# Mutations in a nanobody designed against PTS sugar transporter subunit IIB

The target is PTS sugar transporter subunit IIB.

Target sequence: MLKVVTVCGMGVGTSLIMKMTVEKALERIDVKANVEHWDMGTVESQSADLIVTTRDFEKNFKDREDVVFLDNPVDEESAEEKLRIYFEERE

Starting nanobody (VHH), numbered sequentially along the chain: QVQLVETGGGLVQAGGSLRLSCAASGNTSGVAAYGWFRQAPGKQRELVAAIDDLDRAVYADSVKGRFTISRDNTKGSVYLQMNSLKPEDTAVYYCAALEDLGGGGSRVYWGRGTQVTVSS

Modelled complex:
Amino acid sequence: MLKVVTVCGMGVGTSLIMKMTVEKALERIDVKANVEHWDMGTVESQSADLIVTTRDFEKNFKDREDVVFLDNPVDEESAEEKLRIYFEERE
Amino acid sequence: QVQLVETGGGLVQAGGSLRLSCAASGNTSGVAAYGWFRQAPGKQRELVAAIDDLDRAVYADSVKGRFTISRDNTKGSVYLQMNSLKPEDTAVYYCAALEDLGGGGSRVYWGRGTQVTVSS
């Protein structure tokens, strides 16, 4: 089971909101994953298959290939498109 | 357990306004965010707006500038002010509470929904 994690860095509530958006988007593209919301410290100390975060944190994830950046943490259509591209590139 | 009850839905003409209210009760100590979702006939439920425990709000692009989410911690209430309503806003609107379970886990509590109908 893929582990997908959402990280916002502003607080637990925002990461939770993003988790819901990501869960719906993954469901729409038929990707089975366990989605968890993490804080930035947890991301730096533990591993996940994919990290989903916002563009405000691009520098924190510079040089990583397992990251997708969202522009709006509640926009399911945008999240779906970005995640579809991510997984299609790795088929 | 968290119980959520929505009120304030109804019929309104295009261009009009409505204010939805959501009363949260039960053990809300683990709730880290509240959200408003909507579901139109034949469509999937979608997130409209959410507000976190620091009162920071996020909105779907389709409602930015027209809808405002807020909360009143003293009443345990969450609100959605909907202005400049359009027929495409017609849906059942659901309040949700997002509980942080720790370890990256979460639980969502749903209200029963309130109908909003916008006529042209």
């Amino acid at each position: 089971m893929l582990k997908v994690v959402t990280v916002c860095g502003m607080g637990v509530g925002t990461s939770l909101i993003m988790k819901m958006t990501v869960e719906k988007a993954l469901e729409r593209i038929d990707v089975k994953a366990n989605v968890e919301h993490w804080d930035m410290g947890t991301v730096e100390s533990q591993s996940a298959d994919l990290i989903v975060t916002t563009r405000d944190f691009e520098k924190n994830f510079k040089d990583r290939e397992d990251v997708v950046f969202l522009d709006n943490p509640v926009d399911e259509e945008s999240a779906e498109e970005k995640l579809r591209i991510y997984f299609e590139e790795r088929e | 357990q968290v119980q959520l009850v929505e009120t304030g839905g109804g019929l309104v003409q295009a261009g009009g306004s409505l204010r939805l209210s959501c009363a949260a009760s039960g053990n809300t100590s683990g709730v880290a965010a509240y959200g408003w979702f909507r579901q139109a006939p034949g469509k999937q439920r979608e997130l409209v707006a959410a507000i976190d425990d620091l009162d920071r709000a996020v909105y779907a692009d389709s409602v930015k500038g027209r809808f405002t989410i807020s909360r009143d911690n003293t009443k345990g209430s969450v609100y959605l002010q909907m202005n400049s309503l359009k027929p495409e806003d017609t849906a059942v609107y659901y309040c949700a509470a997002l509980e942080d379970l720790g370890g990256g886990g979460s639980r969502v509590y749903w209200g029963r929904g309130t109908q909003v109908t916008v006529s042209s």

All structures and binding effects described here are computational predictions, not measurements.

## A50E/G104A

Binder A50, in CDR2, rests against target I17, while the backbone of G104, in CDR3, hydrogen-bonds to target K19 and H37. For this binder, A50E/G104A is predicted to hinder binding, and the starting design remains the current lead. The variant cannot be reliably placed on the target. A carboxylate beside hydrophobic I17 or a restricted CDR3 backbone could each be responsible.

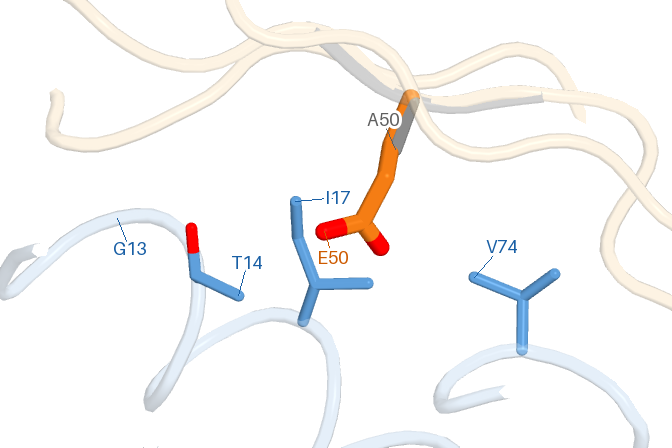
A50E is overlaid on the earlier pose near target G13, T14, I17 and V74, with the old side chain gray, the new one orange and target residues blue. Only one of the repeated predictions is pictured each time, with dashes for its possible hydrogen bonds; a bond that most other predictions lack is treated as absent in the text.

## L98F/G104R

CDR3 residue L98 contacts L16, I17 and M20 on a target helix, and binder G104 bonds to target K19 and H37. In the L98F/G104R variant, predicted recognition is poorer than in the current lead. F98 retains only M20, and R104 finds no stable partner. Binder A32 gains target V12, while framework W110 loses M20. Either larger side chain may unseat the loop.

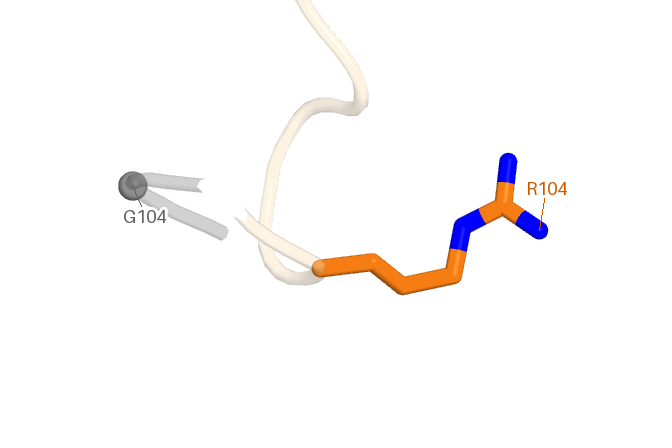
G104R is shown with the earlier binder superimposed on the variant's pose.

## G105S

G105, in CDR3, only grazes target K19 and H37. Placed in the current lead, G105S seems favorable to predicted binding, and it is carried forward. Serine makes the same marginal contacts, so these do not explain the gain. It may favor the loop's bound conformation.

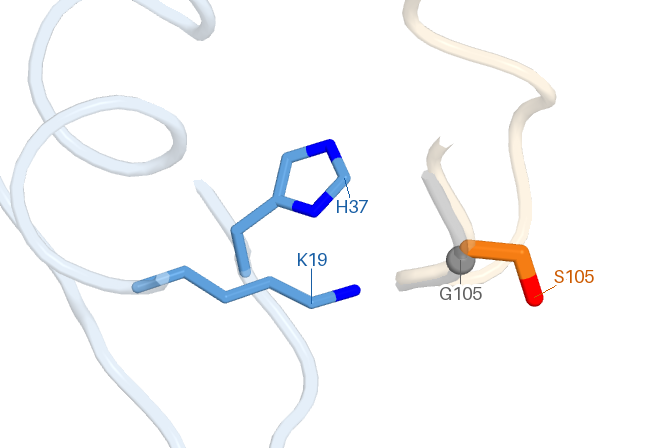
G105S is shown beside target K19 and H37.

## S106T

In the current lead, CDR3 residue S106 lies against target L16 and hydrogen-bonds to K19. Against this lead, S106T likely loses heavily on predicted binding. T106 keeps L16 but loses the bond. The backbone of binder G104 also releases the target K19 and H37 side chains, although S105 gains a backbone bond to H37. The added methyl group may distort a closely fitted loop.

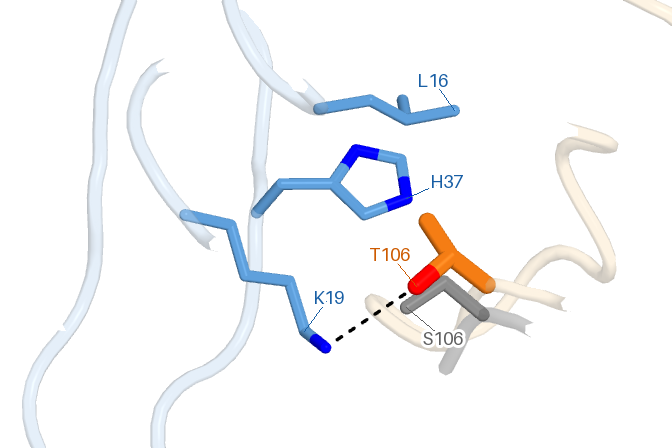
S106T is shown with target L16, K19 and H37.

## A32S

A32, in CDR1, makes only glancing contact with target G13 and L16. For this binder, A32S is expected to hinder binding and is not retained. S32 remains at the fringe of target V12, G13 and L16, and its contacts offer no clear explanation.

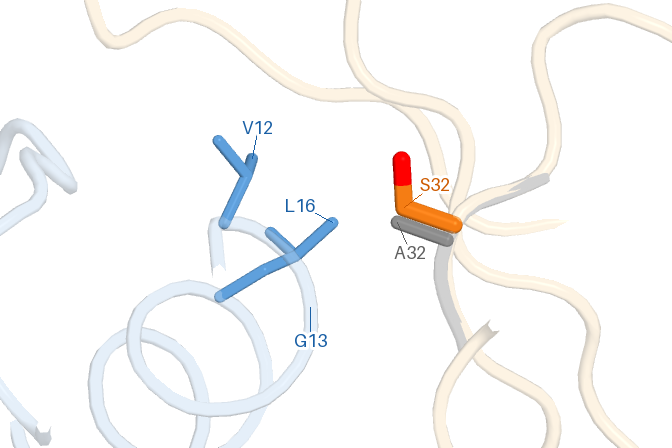
A32S is shown near target V12, G13 and L16.

## L98F

Binder L98, which spans target L16, I17 and M20, is now mutated alone. In the L98F variant, computed recognition is poorer than in the current lead. F98 keeps L16 and M20, but both it and binder V58 lose I17, while binder A33 gains target G13. The flat ring probably fits this helical surface less well than leucine.

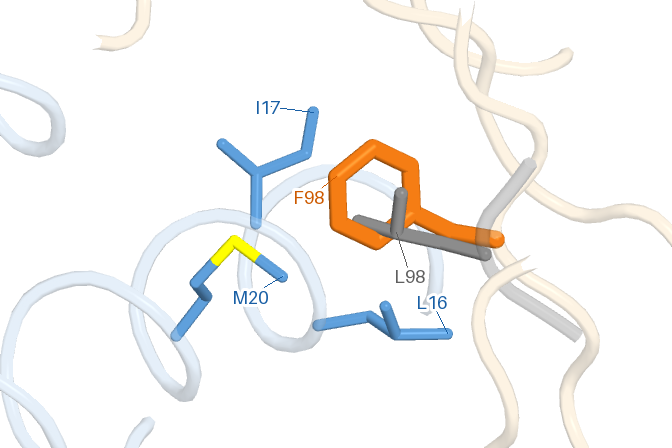
L98F is shown against target L16, I17 and M20.

## G104T

Binder G104 engages target K19 and H37 through its main chain, including a backbone-to-backbone bond with H37. In the current lead, G104T appears unfavorable to modelled binding. T104 loses these bonds and instead touches target E36. Contacts shift elsewhere too: target I17 loses binder A33 and V58 and gains L47. Glycine probably permits a backbone geometry that other residues disfavor, consistent with the earlier pairs containing alanine or arginine here.

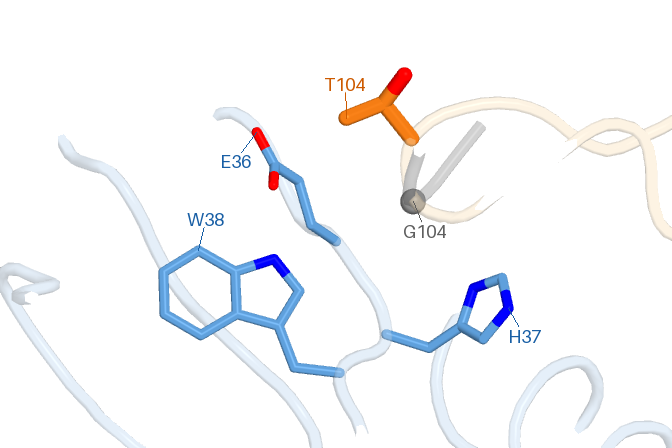
G104T is shown with target E36, H37 and W38.

## D100R

D100, in CDR3, contacts target V12 and hydrogen-bonds to H37. Against the current lead, D100R likely loses on computed binding. R100 keeps V12 but not the bond. Binder G104 again releases the target K19 and H37 side chains, as the S105 backbone picks up H37. Arginine may be too long here, and its side chain cannot replace aspartate as a hydrogen-bond acceptor.

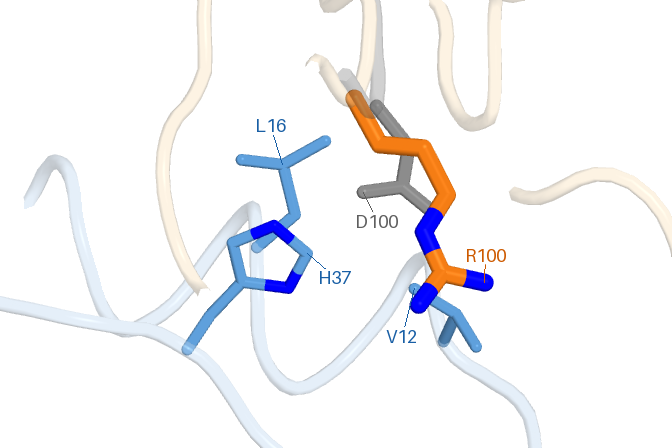
D100R is shown with target V12, L16 and H37.

## L98E/S106A

Binder L98 covers target L16, I17 and M20, and binder S106 touches L16 and bonds to K19. For this binder, L98E/S106A is predicted to hinder binding severely, leaving the current lead unchanged. No dependable bound arrangement emerges. Placing a charge on a hydrophobic patch and removing a bonding hydroxyl are both plausible costs, but the pair does not separate them.

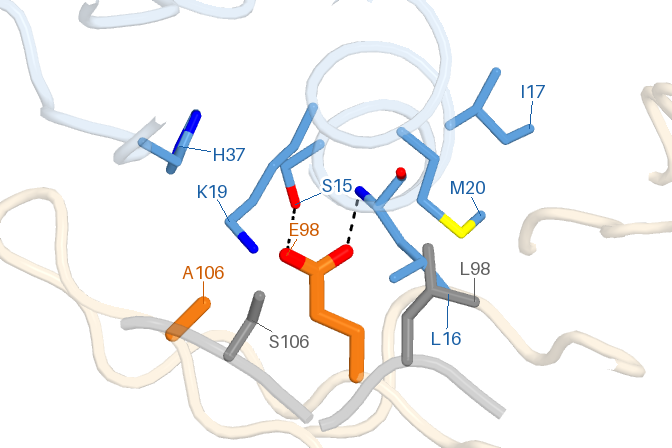
L98E/S106A is shown with target L16, I17, K19, M20 and H37.

## E99S/S105D

Both CDR3 positions are peripheral: E99 brushes target L16, and S105 brushes target K19 and H37. In the E99S/S105D variant, predicted recognition is poorer than in the current lead. The new residues make the same faint contacts, leaving the loss unexplained. Moving a negative charge along the loop may alter its preferred shape.

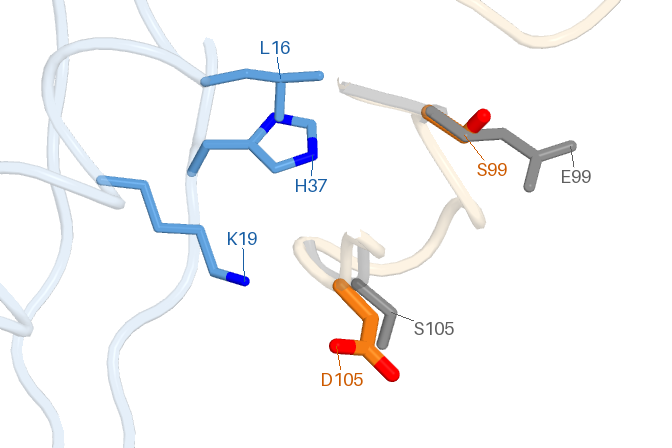
E99S/S105D is shown near target L16, K19 and H37.

## L98S

This mutation puts a small polar residue where binder L98 meets target L16, I17 and M20. Placed in the current lead, L98S seems strongly unfavorable to predicted binding. The binder's position on the target becomes uncertain. Together with L98F, this suggests that the site needs both hydrophobic bulk and a suitable shape.

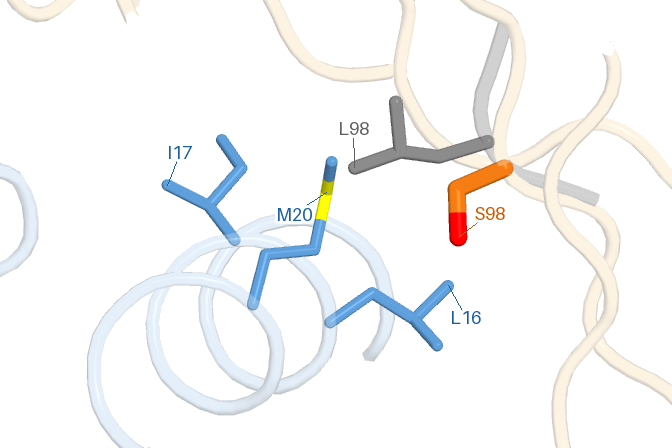
L98S is shown with target L16, I17 and M20.

## Y59F/D100T

The backbone of Y59, in CDR2, bonds to target N72, while binder D100 touches target V12 and bonds to H37. Against the current lead, Y59F/D100T likely ties on predicted binding and is not adopted. All these contacts persist. Presumably the backbone bond has no need of the tyrosine hydroxyl, and a short polar residue at 100 can serve H37 without a charge.

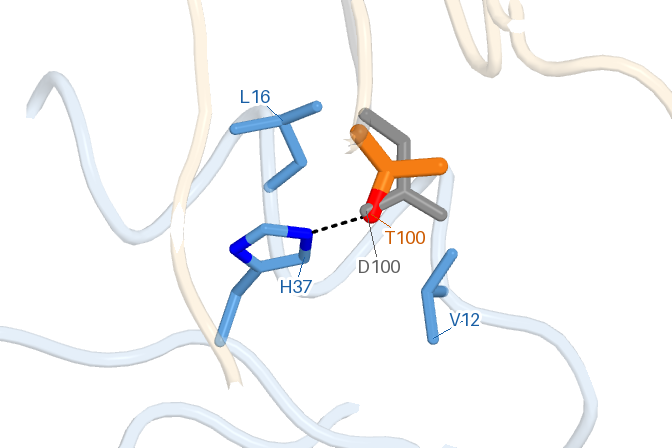
D100T is shown with target V12, L16 and H37.

## E99L

Binder E99 scarcely reaches target L16. For this binder, E99L is computed to hinder binding and is set aside. Leucine makes no fuller contact with L16, so the cause is not evident at the interface. Glutamate may support CDR3 indirectly, which would also fit the E99S/S105D result.

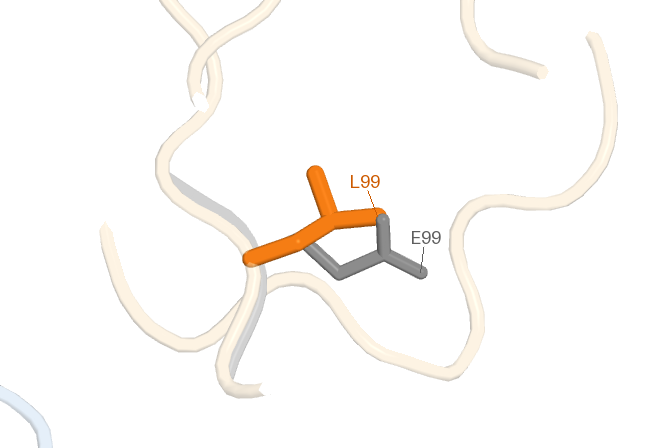
E99L is shown in close-up.

## V58F/V108T

V58, in CDR2, contacts target I17 and V74, and V108, in CDR3, contacts target M20. In the V58F/V108T variant, predicted recognition is far better, and it becomes the current lead, with G105S retained. F58 keeps I17 and V74 and extends to target T14 and P73, whereas T108 only skims M20. The ring plausibly fills space between the target helix and the P73–V74 loop, although neither mutation is tested alone.

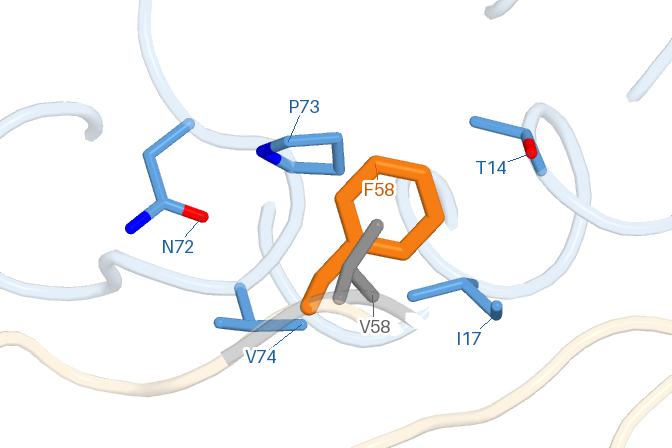
V58F is shown with target T14, I17, N72, P73 and V74.

## S105D

Binder S105 lies just within reach of target K19 and H37. In the current lead, S105D seems inconsequential for predicted binding, and serine stays. D105 is equally peripheral, which may explain why its charge is tolerated. This points toward E99S as the liability in the earlier pair, though the backgrounds differ.

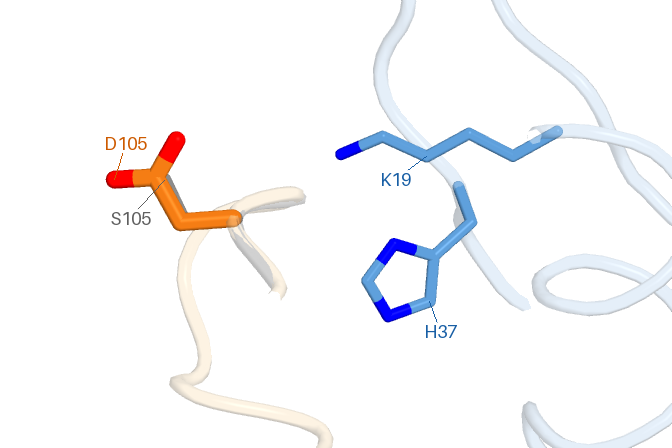
S105D is shown beside target K19 and H37.

## S106T

With F58 and T108 present, binder S106 still touches target L16 and bonds to K19. Against the current lead, S106T likely loses by a wide margin on modelled binding. Yet T106 now contacts target L16 and K19 and bonds to both K19 and H37. Lost bonds therefore cannot explain both S106T results. Strain from the branched side chain is one possibility.

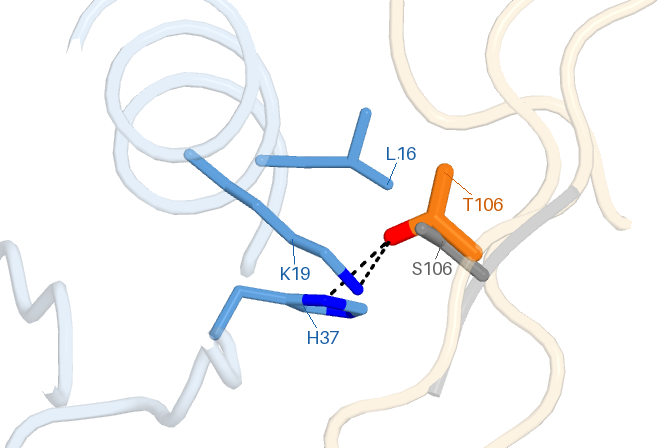
S106T is shown alongside target L16, K19 and H37.

## D52L

D52, in CDR2, sits against target G13 and hydrogen-bonds to T14. For this binder, D52L is predicted to hinder binding greatly and is not kept. L52 touches both residues but forms no bond. Binder F58 loses target T14 and I17, and binder W110 loses target M20, while framework D61 gains contacts with target D75. The aspartate's bond may help position CDR2 on the helix.

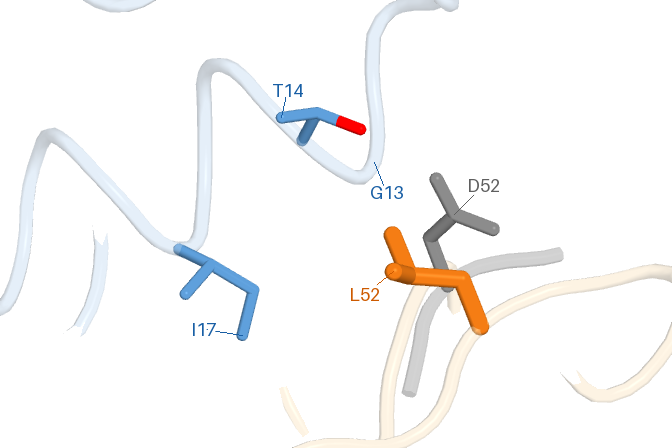
D52L is shown with target G13, T14 and I17.

## The V58F/G105S/V108T design

The best design overall carries V58F/G105S/V108T. Its predicted binding is far better than that of the starting nanobody, and its interface is modelled with confidence.

Final sequence: QVQLVETGGGLVQAGGSLRLSCAASGNTSGVAAYGWFRQAPGKQRELVAAIDDLDRAFYADSVKGRFTISRDNTKGSVYLQMNSLKPEDTAVYYCAALEDLGGGSSRTYWGRGTQVTVSS

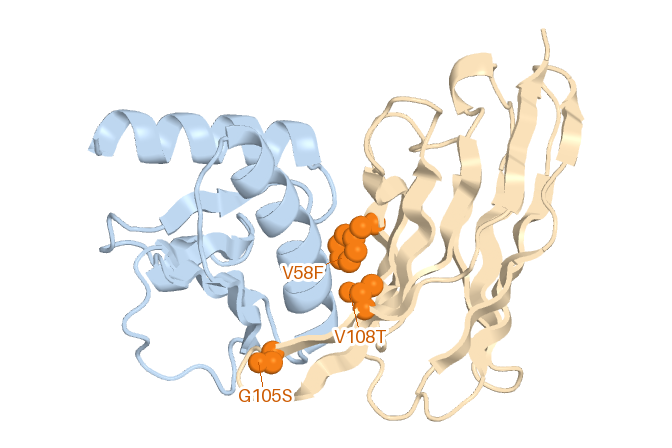
The whole complex is shown with the target pale blue, the binder pale orange and the V58F/G105S/V108T side chains as orange spheres.

## What the predictions favor

The predictions favor well-fitted hydrophobic cover of target L16, I17 and M20. Leucine suits binder position 98, supported by A33 and A50 on I17 and by framework F37 and W110 on M20. Phenylalanine at binder position 58, favored in combination with T108, extends this cover across target T14, P73 and V74.

Around that patch, they favor small or polar binder residues: aspartate at 52 for target T14, aspartate or threonine at 100 for target H37, glycine at 104 for backbone bonds to target K19 and H37, and serine at 106 for K19. At binder position 105, serine is preferred to glycine, and aspartate does about as well as serine.

In the binder, the predictions argue most strongly against serine at 98, threonine at 106 and leucine at 52. They also disfavor phenylalanine at 98, arginine at 100 and replacement of G104. A32 and E99 are best retained, since a residue that makes little contact is not necessarily free to change.